The target is a DUF3795 domain-containing protein from Methanomicrobiales, and the sequence used may be just one of its domains.

Target sequence: MCMEEQMYDDNKVTRSEDIRACCGFHCSQCPAYIGNIKSEEDRNRVSETWHKIYGLEIPAEAIRCDGCLKPDSENPFRIGGDCGMRNCVQDRKIAHCGECNEFPCDRIEQHMASVESVAPGCRDTLTPDEFKDFIEPYLCREFMKMT

Starting binder, a 94-residue minibinder: NPNKEFIFLLFKNFLKNFIKLLQTKDEKEKKRLIASPNFLFNFAVSYGTEESEIVAIEMIELARENGLEELAEKFDDKRVRVFFRLKKKRKKKQ

In silico complex, binder last:
């Protein structure tokens, strides 16, 4: 068997972009997404780092997110819960806020601004891996503008 | 719905941390805090439900109680702009 068969076929960007939330967050790159949780250590890291960055007090055993695209009939657990942005996107029958003809509305603007407001300070206090895992998945303005 | 119980716990934790951020008196410690009152408020407003508006209103009142009137006015303006549509829809259904 050739070594190339075991390499990622990663010239395609689809793996890094295969799950986008209704609000533009990059769920497949989010460390709380269920597909990215392999151990209790992973959950501990998310719980501690979200507390450090965002002031969230979510216990490690509750760190799990099925993503906002899994249908409600499957009874998913979502960290965002009953999010108004998801409800709006679903009511409009679009994929995410970037497809809305009102983009950027006041609500999505506050959403995008929230992570943007902490990101500069995080470059001074986070390791590069922490920044990649805990900031970059939530910086979604440029993604949604290209839609 | 387990998501509903979880979001209630989440917003309770938001208010707890918001108070801590408002009460930090050491200016050097304030610069070390990554989370900010703006982040927590913007999250509550962007979430955009009746439950999250109650949280946003409580944050505004806490800011005023701590003498931060300019912050409270900025927050209240954001809250009104986002939640105006939801209040308009509720009045039409009544």

The site included a helix end and loop on the target (Lys52 to Ile58), a glycine-rich stretch (Ile79 to Met85), and a helical face (Asp106 to Val118). The starting binder met it with helices 1, 2 and 4. All structures and binding effects described here were computed, not measured. Each candidate was made from the running best and compared with it, and substitutions always refer to the binder.

## Candidate 1

With F14I/S46Q/G48A, predicted affinity decreased sharply. Binder Phe14 had rested against target Leu56, Ser46 had fitted against target Met85, Gln110 and His111, and Gly48 had grazed target Gly84 and Arg107. The candidate could not be placed reliably, so its new contacts were unknown. Enlarging the two small residues may have crowded the interface.

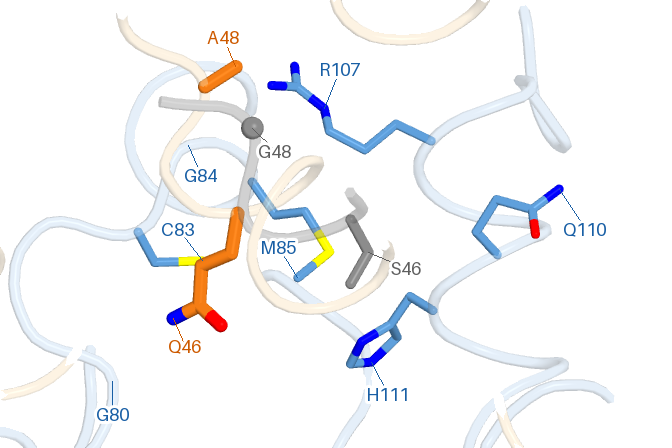
S46Q and G48A, laid onto the earlier pose near target Gly84, Met85, Gln110 and His111, with old side chains gray, new ones orange and target residues blue. These views use one predicted model apiece and draw its polar contacts as dashes; only those that persist from model to model count as bonds in the text.

## Candidate 2

The modelled interface deteriorated badly with A35L/N42T/V82N, and no dependable pose emerged. Binder Ala35 had touched target Tyr54 and shared a backbone hydrogen bond with Ile53, a close approach that might not accommodate leucine. Binder Asn42 had lain against target Gln110 and Ser114, and Val82 against target Asp106 and Arg107. Any of the three could have been responsible.

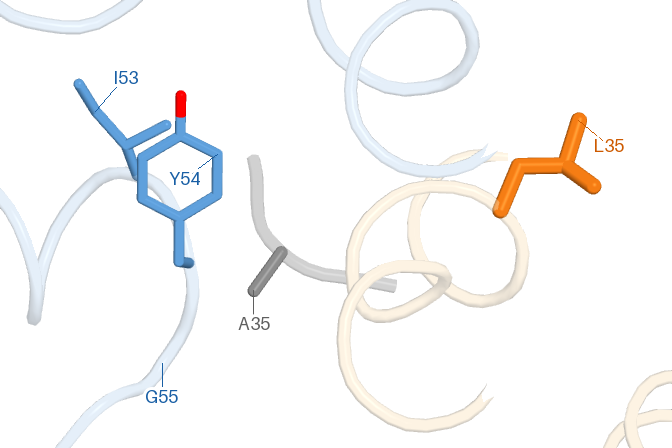
A35L, overlaid on the earlier pose beside target Ile53, Tyr54 and Gly55.

## Candidate 3

P2Q/N42F caused a large decrease in predicted affinity and left the binding position uncertain. Binder Pro2 had no steady contact to lose. Suspicion therefore fell on position 42, where a bulky ring replaced a small amide facing polar target Gln110 and Ser114.

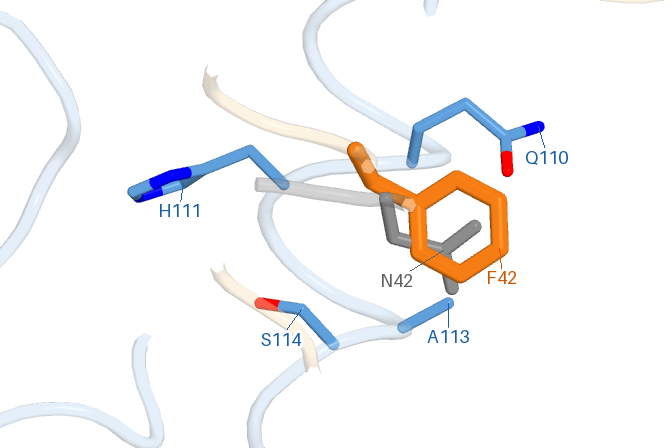
N42F, overlaid on the earlier pose near target Gln110, His111, Ala113 and Ser114.

## Candidate 4

Under N17K/N42F, predicted affinity again decreased steeply, without a trustworthy pose. Binder Asn17 had hydrogen-bonded to target Glu57 and the Gly55 backbone. Lysine might seem a natural partner for glutamate, but N42F was also present, so that idea went without a clean test. All three candidates that replaced Asn42 had fared poorly, suggesting a sensitive position.

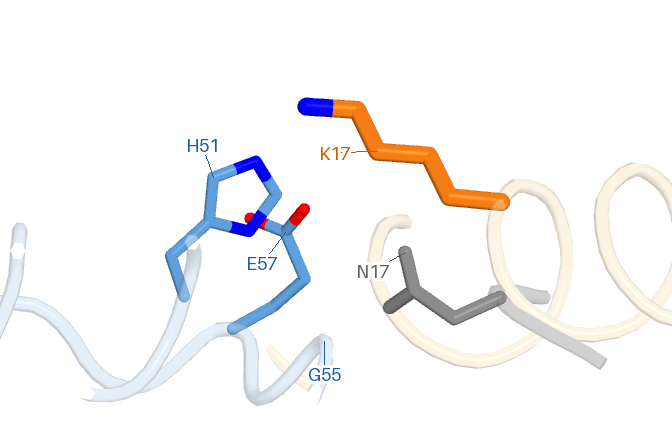
N17K beside target His51, Gly55 and Glu57.

## Candidate 5

Y47H/R85F/K92R increased predicted affinity and became the running best. Binder His47 kept the tyrosine's backbone hydrogen bonds with target Gly80 and Gly84 and its packing against Gly80 and Cys83, while releasing Asp82. Binder Arg85 had sat near target Arg92, pairing two positive charges; Phe85 instead lay against target Cys105. The binder's new Arg92 only brushed target Glu102.

Relief of charge repulsion was a plausible reason for the gain, though it was not isolated. The gain came despite lost contacts elsewhere, including Ala35's hydrogen bond to target Ile53.

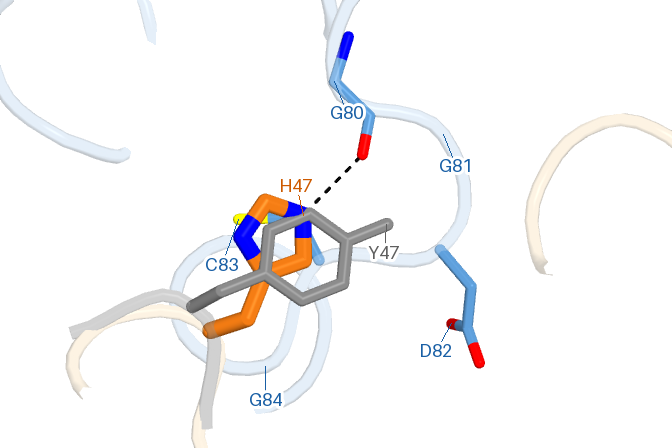
Y47H beside the target stretch from Gly80 to Gly84.

## Candidate 6

With N13K/H47K/R92N, the modelled interface deteriorated severely, and no reliable placement was found. Binder Asn13 had contacted target Leu56 and Glu57, hydrogen-bonding to the latter's backbone, while Arg92 had hardly engaged the target. Flexible lysines may have been poor replacements for the compact Asn13 and for the His47 ring against target Gly80 and Cys83.

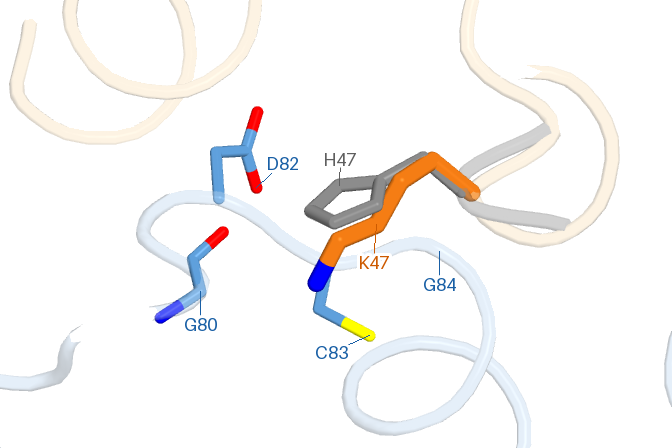
H47K, overlaid on the earlier pose near target Gly80, Asp82, Cys83 and Gly84.

## Candidate 7

Predicted affinity decreased greatly with N3T/L9W/L86V. Binder Asn3 had lain against target Gly81 and Asp82; threonine kept the Asp82 contact and hydrogen-bonded to its backbone. Trp9 pressed against target Ile58 and Pro59, whereas leucine had only skimmed Glu57 and Ile58. Shortening binder Leu86 to valine loosened its contact with target Arg107. These mixed changes did not explain so large a loss.

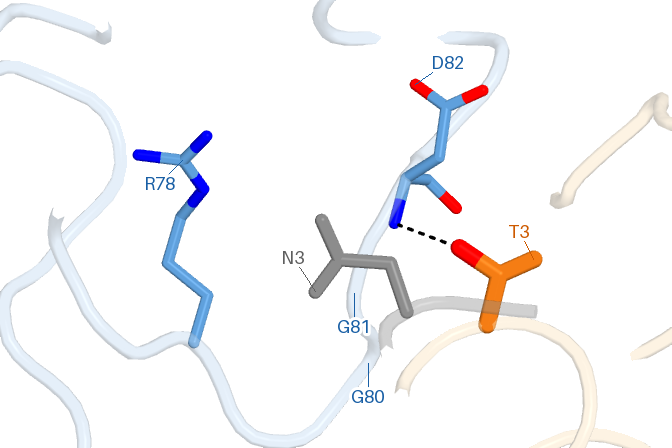
N3T near target Arg78, Gly80, Gly81 and Asp82.

## Candidate 8

The modelled interface improved with S36I/F43M/K93R, which became the running best. Binder Ser36 had hardly reached target Ile53, Tyr54 and Gly55, but isoleucine packed against all three, plausibly because its larger nonpolar side chain suited that patch. Position 43 had no steady contact before or after, and Arg93 preserved the salt bridge to target Asp91.

Elsewhere, binder Asn13 gained contact with target Gly55 and Phe39 with target Val118, while Ser46 lost target Met85. S36I was the likeliest contributor, although it was not tested alone.

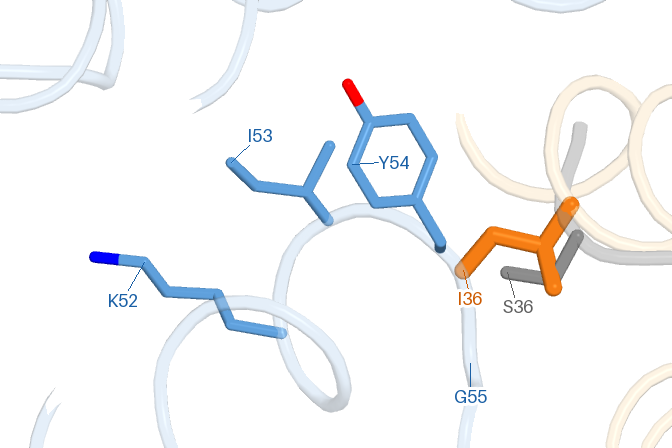
S36I beside target Lys52, Ile53, Tyr54 and Gly55.

## Candidate 9

L10K/N38R/F85Y brought a steep decrease in predicted affinity, leaving no credible pose. Binder Leu10 and Asn38 had only grazed target Leu56 and Ser117, respectively, and Phe85 had rested on target Cys105. A charge near nonpolar Leu56 may have been costly, but the added arginine or tyrosine hydroxyl could also have mattered.

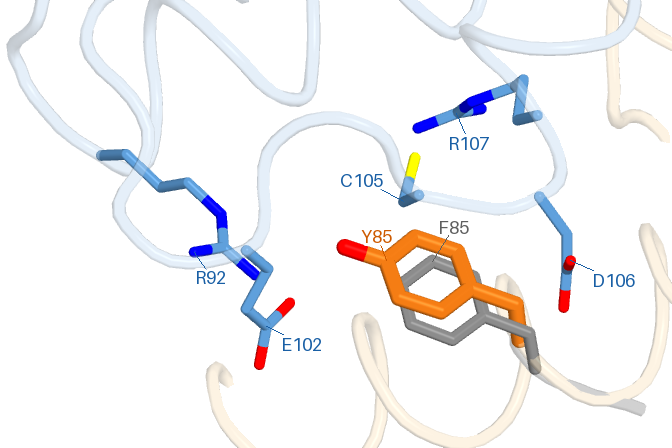
F85Y, overlaid on the earlier pose near target Arg92, Glu102, Cys105 and Arg107.

## Candidate 10

N3S/L86A increased predicted affinity and was carried forward as the running best. Binder Asn3, by then hydrogen-bonded to the backbone of target Asp82, gave way to a serine that kept the bond but not the packing. Ala86 gave up leucine's contact with target Arg107. No new contact accounted for the gain; smaller side chains may have let the binder settle more comfortably.

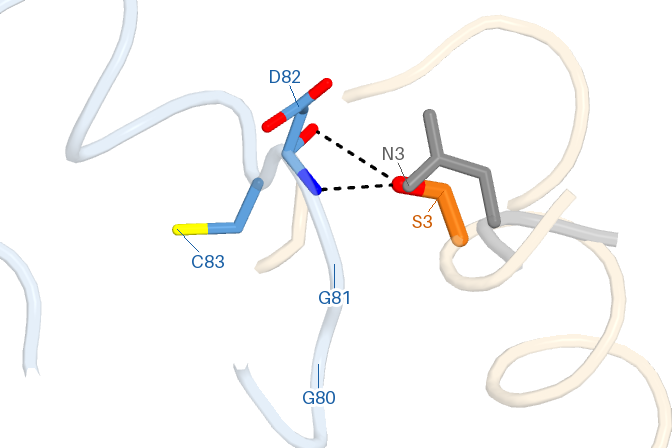
N3S near target Gly80, Gly81, Asp82 and Cys83.

## Candidate 11

With P2Q/L9W/N38T, the modelled interface deteriorated markedly. Binder Pro2 had just brushed target Gly81, whereas glutamine touched Phe77 and hydrogen-bonded to the Pro76 and Arg78 backbones. Binder Trp9 added target Pro59 to leucine's Ile58 contact, and position 38 stayed clear of the target. The contacts did not explain the loss, but L9W had now accompanied two large declines, suggesting that tryptophan fitted poorly there.

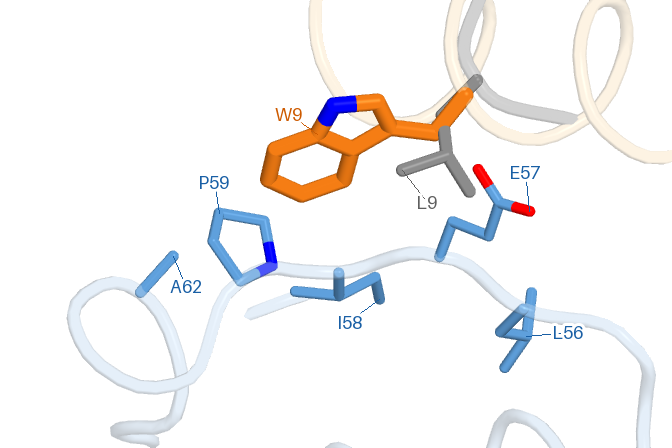
L9W near target Leu56, Glu57, Ile58, Pro59 and Ala62.

## Candidate 12

Predicted affinity decreased heavily with P2Q/L40N/R79K. Binder Gln2 contacted target Phe77, Gly81 and the Arg78 backbone, and Lys79 newly reached target Asp106. Asn40, like the leucine before it, only skimmed target Tyr54 and Leu56.

Other contacts were traded: binder Ala35 gained target Val118, for example, while Ile36 lost target Gly55 and Lys78 lost target Gln110. Asparagine is polar and favors helices less than leucine does, so L40N may have unsettled helix 2.

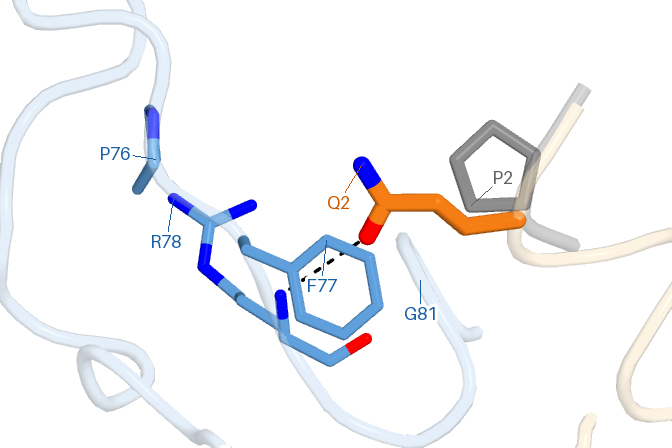
P2Q near target Pro76, Phe77, Arg78 and Gly81.

## Candidate 13

P2T/I36M/F39Y made the modelled interface deteriorate substantially, and the pose shifted. Binder Phe39 had bridged target Tyr54, Ser114 and Val118, but tyrosine lay against Ile58 and Gly80 instead. Binder Met36 left target Tyr54 and Gly55 and merely grazed Glu57 and Ile58, while Thr2 had no steady contact. Helix 1 also lost contacts at binder Phe6, Leu9 and Asn13. The added hydroxyl or the reshaped side chain at 36 may have dislodged helix 2 from Tyr54.

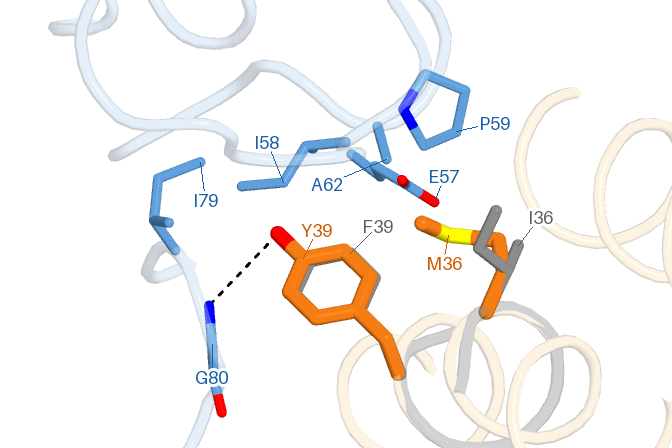
F39Y and I36M, with the old binder laid onto the new pose, near target Glu57, Ile58, Ile79 and Gly80.

## Candidate 14

For L9Y/I36L/V82N, predicted affinity decreased sharply, and the binder could not be positioned with confidence. Binder Leu9 had contacted target Ile58, Ile36 had covered target Tyr54 and Gly55, and Val82 had met target Asp106 and Arg107. Each substitution echoed an earlier decline: an aromatic ring at 9, a differently shaped side chain at 36, and asparagine at 82. Their effects could not be separated.

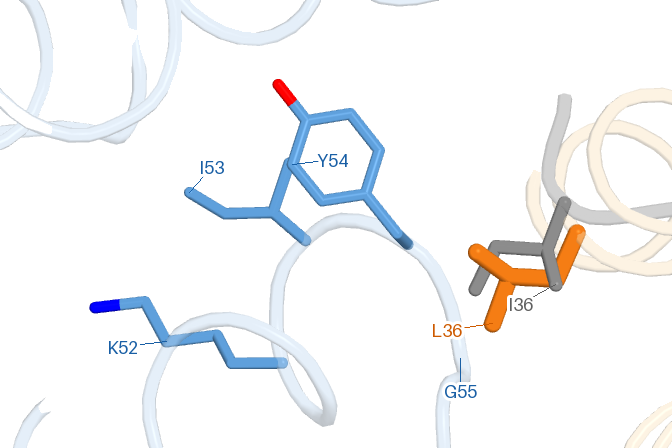
I36L beside target Lys52, Ile53, Tyr54 and Gly55.

## Candidate 15

P2I/G48Y/T49L decreased predicted affinity, though less drastically. Binder Ile2 packed against target Phe77 and Gly81, and Tyr48 against target Arg107, where the earlier residues had made only glancing contacts. Leu49 still brushed target Asp82 but no longer Gly84. Meanwhile, binder Phe6 lost target Ile79 and Ile36 lost target Gly55. Bulk in the binder's loop may have disturbed this established packing.

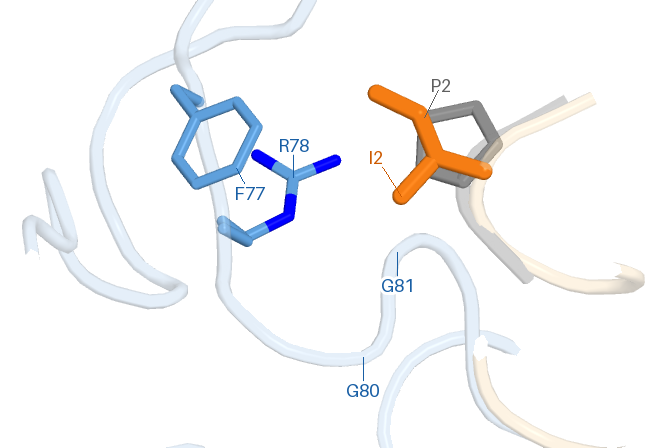
P2I near target Phe77, Arg78, Gly80 and Gly81.

## Candidate 16

With P2Q/V45I, predicted affinity stayed about the same, and the running best was retained. Binder Gln2 again touched target Phe77 and hydrogen-bonded to the Arg78 backbone, while Ile45 met target Gln110 just as valine had. Unless the two effects cancelled, both substitutions were tolerated, which suggested that P2Q's partners had driven the earlier losses.

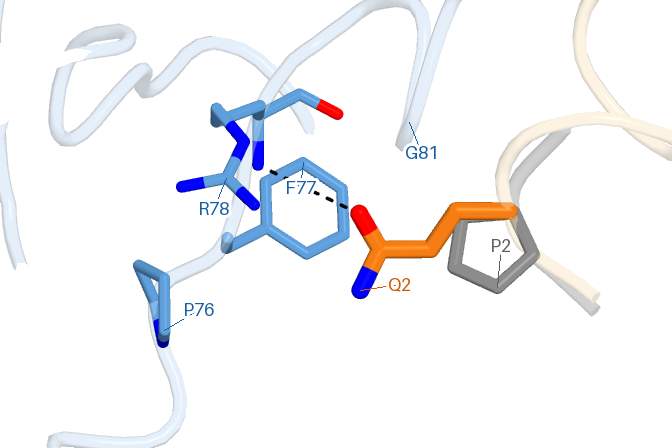
P2Q beside target Pro76, Phe77, Arg78 and Gly81.

## Candidate 17

The modelled interface deteriorated greatly with F6L/F39L/H47L, and no convincing pose remained. Three binder rings were removed together: Phe6 from target Ile79 and Gly80, Phe39 from target Tyr54, Ser114 and Val118, and His47 from the Gly80 to Gly84 stretch. Leucine is hydrophobic but lacks a ring's flat face, so it probably could not reproduce all of that packing.

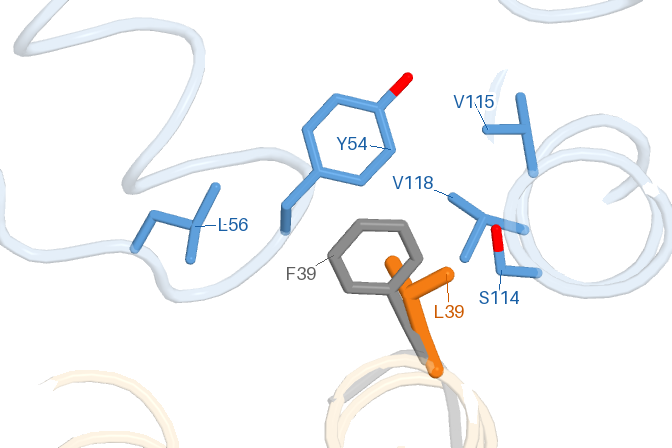
F39L, overlaid on the earlier pose near target Tyr54, Leu56, Ser114, Val115 and Val118.

## The final design

Candidate 10 was the overall best, carrying N3S/S36I/F43M/Y47H/R85F/L86A/K92R/K93R. Its interface was confidently modelled, and its predicted affinity was far higher than that of the starting binder.

Final sequence: NPSKEFIFLLFKNFLKNFIKLLQTKDEKEKKRLIAIPNFLFNMAVSHGTEESEIVAIEMIELARENGLEELAEKFDDKRVRVFFFAKKKRKRRQ

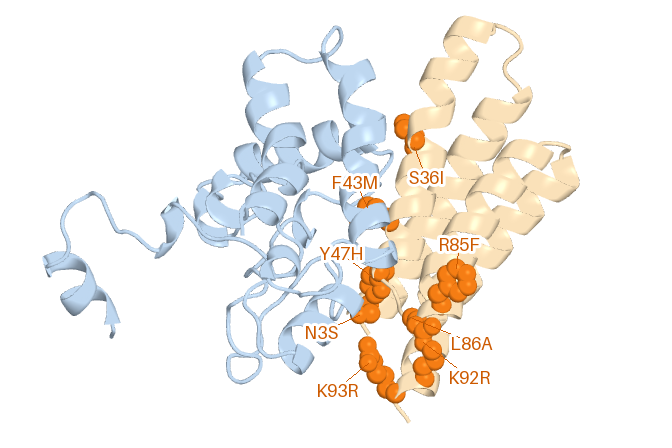
The whole final complex, with the target pale blue, the binder pale orange and side chains that differ from the start as orange spheres.

## What this target wants from a binder

The predictions favored a helix 2 with nonpolar side chains at target Tyr54: Ile36 against Tyr54 and Gly55, and Phe39 spanning Tyr54, Ser114 and Val118. They favored compact binder residues along the target's helical face, with Asn42 at Ser114, valine or isoleucine at 45 against Gln110, and Ser46 at Gln110 and His111. Binder His47 supplied a small ring and backbone hydrogen bonds at target Gly80, Cys83 and Gly84.

On helix 1, the favored pattern paired nonpolar Phe6 and Leu9 with target Ile79 and Ile58, respectively. Polar Ser3 and Asn13 bonded to the backbones of target Asp82 and Glu57, and Lys16 formed a salt bridge with Glu57. On helix 4, Lys78 met target Gln110, Arg81 and Val82 met target Asp106, and Lys89 paired with target Glu102. An uncharged residue at 85, near target Arg92, and a small one at 86 accompanied predicted gains.

The predictions argued against large aromatics at binder position 9, added bulk at 42, 46 or 48, asparagine at 40 or 82, reshaping Ile36, and stripping the rings from 6, 39 and 47. Because substitutions always came in groups, these remained inferences. Extra contacts at the rim, as at position 2, brought no evident predicted gain, so preserving the central fit appeared to matter more.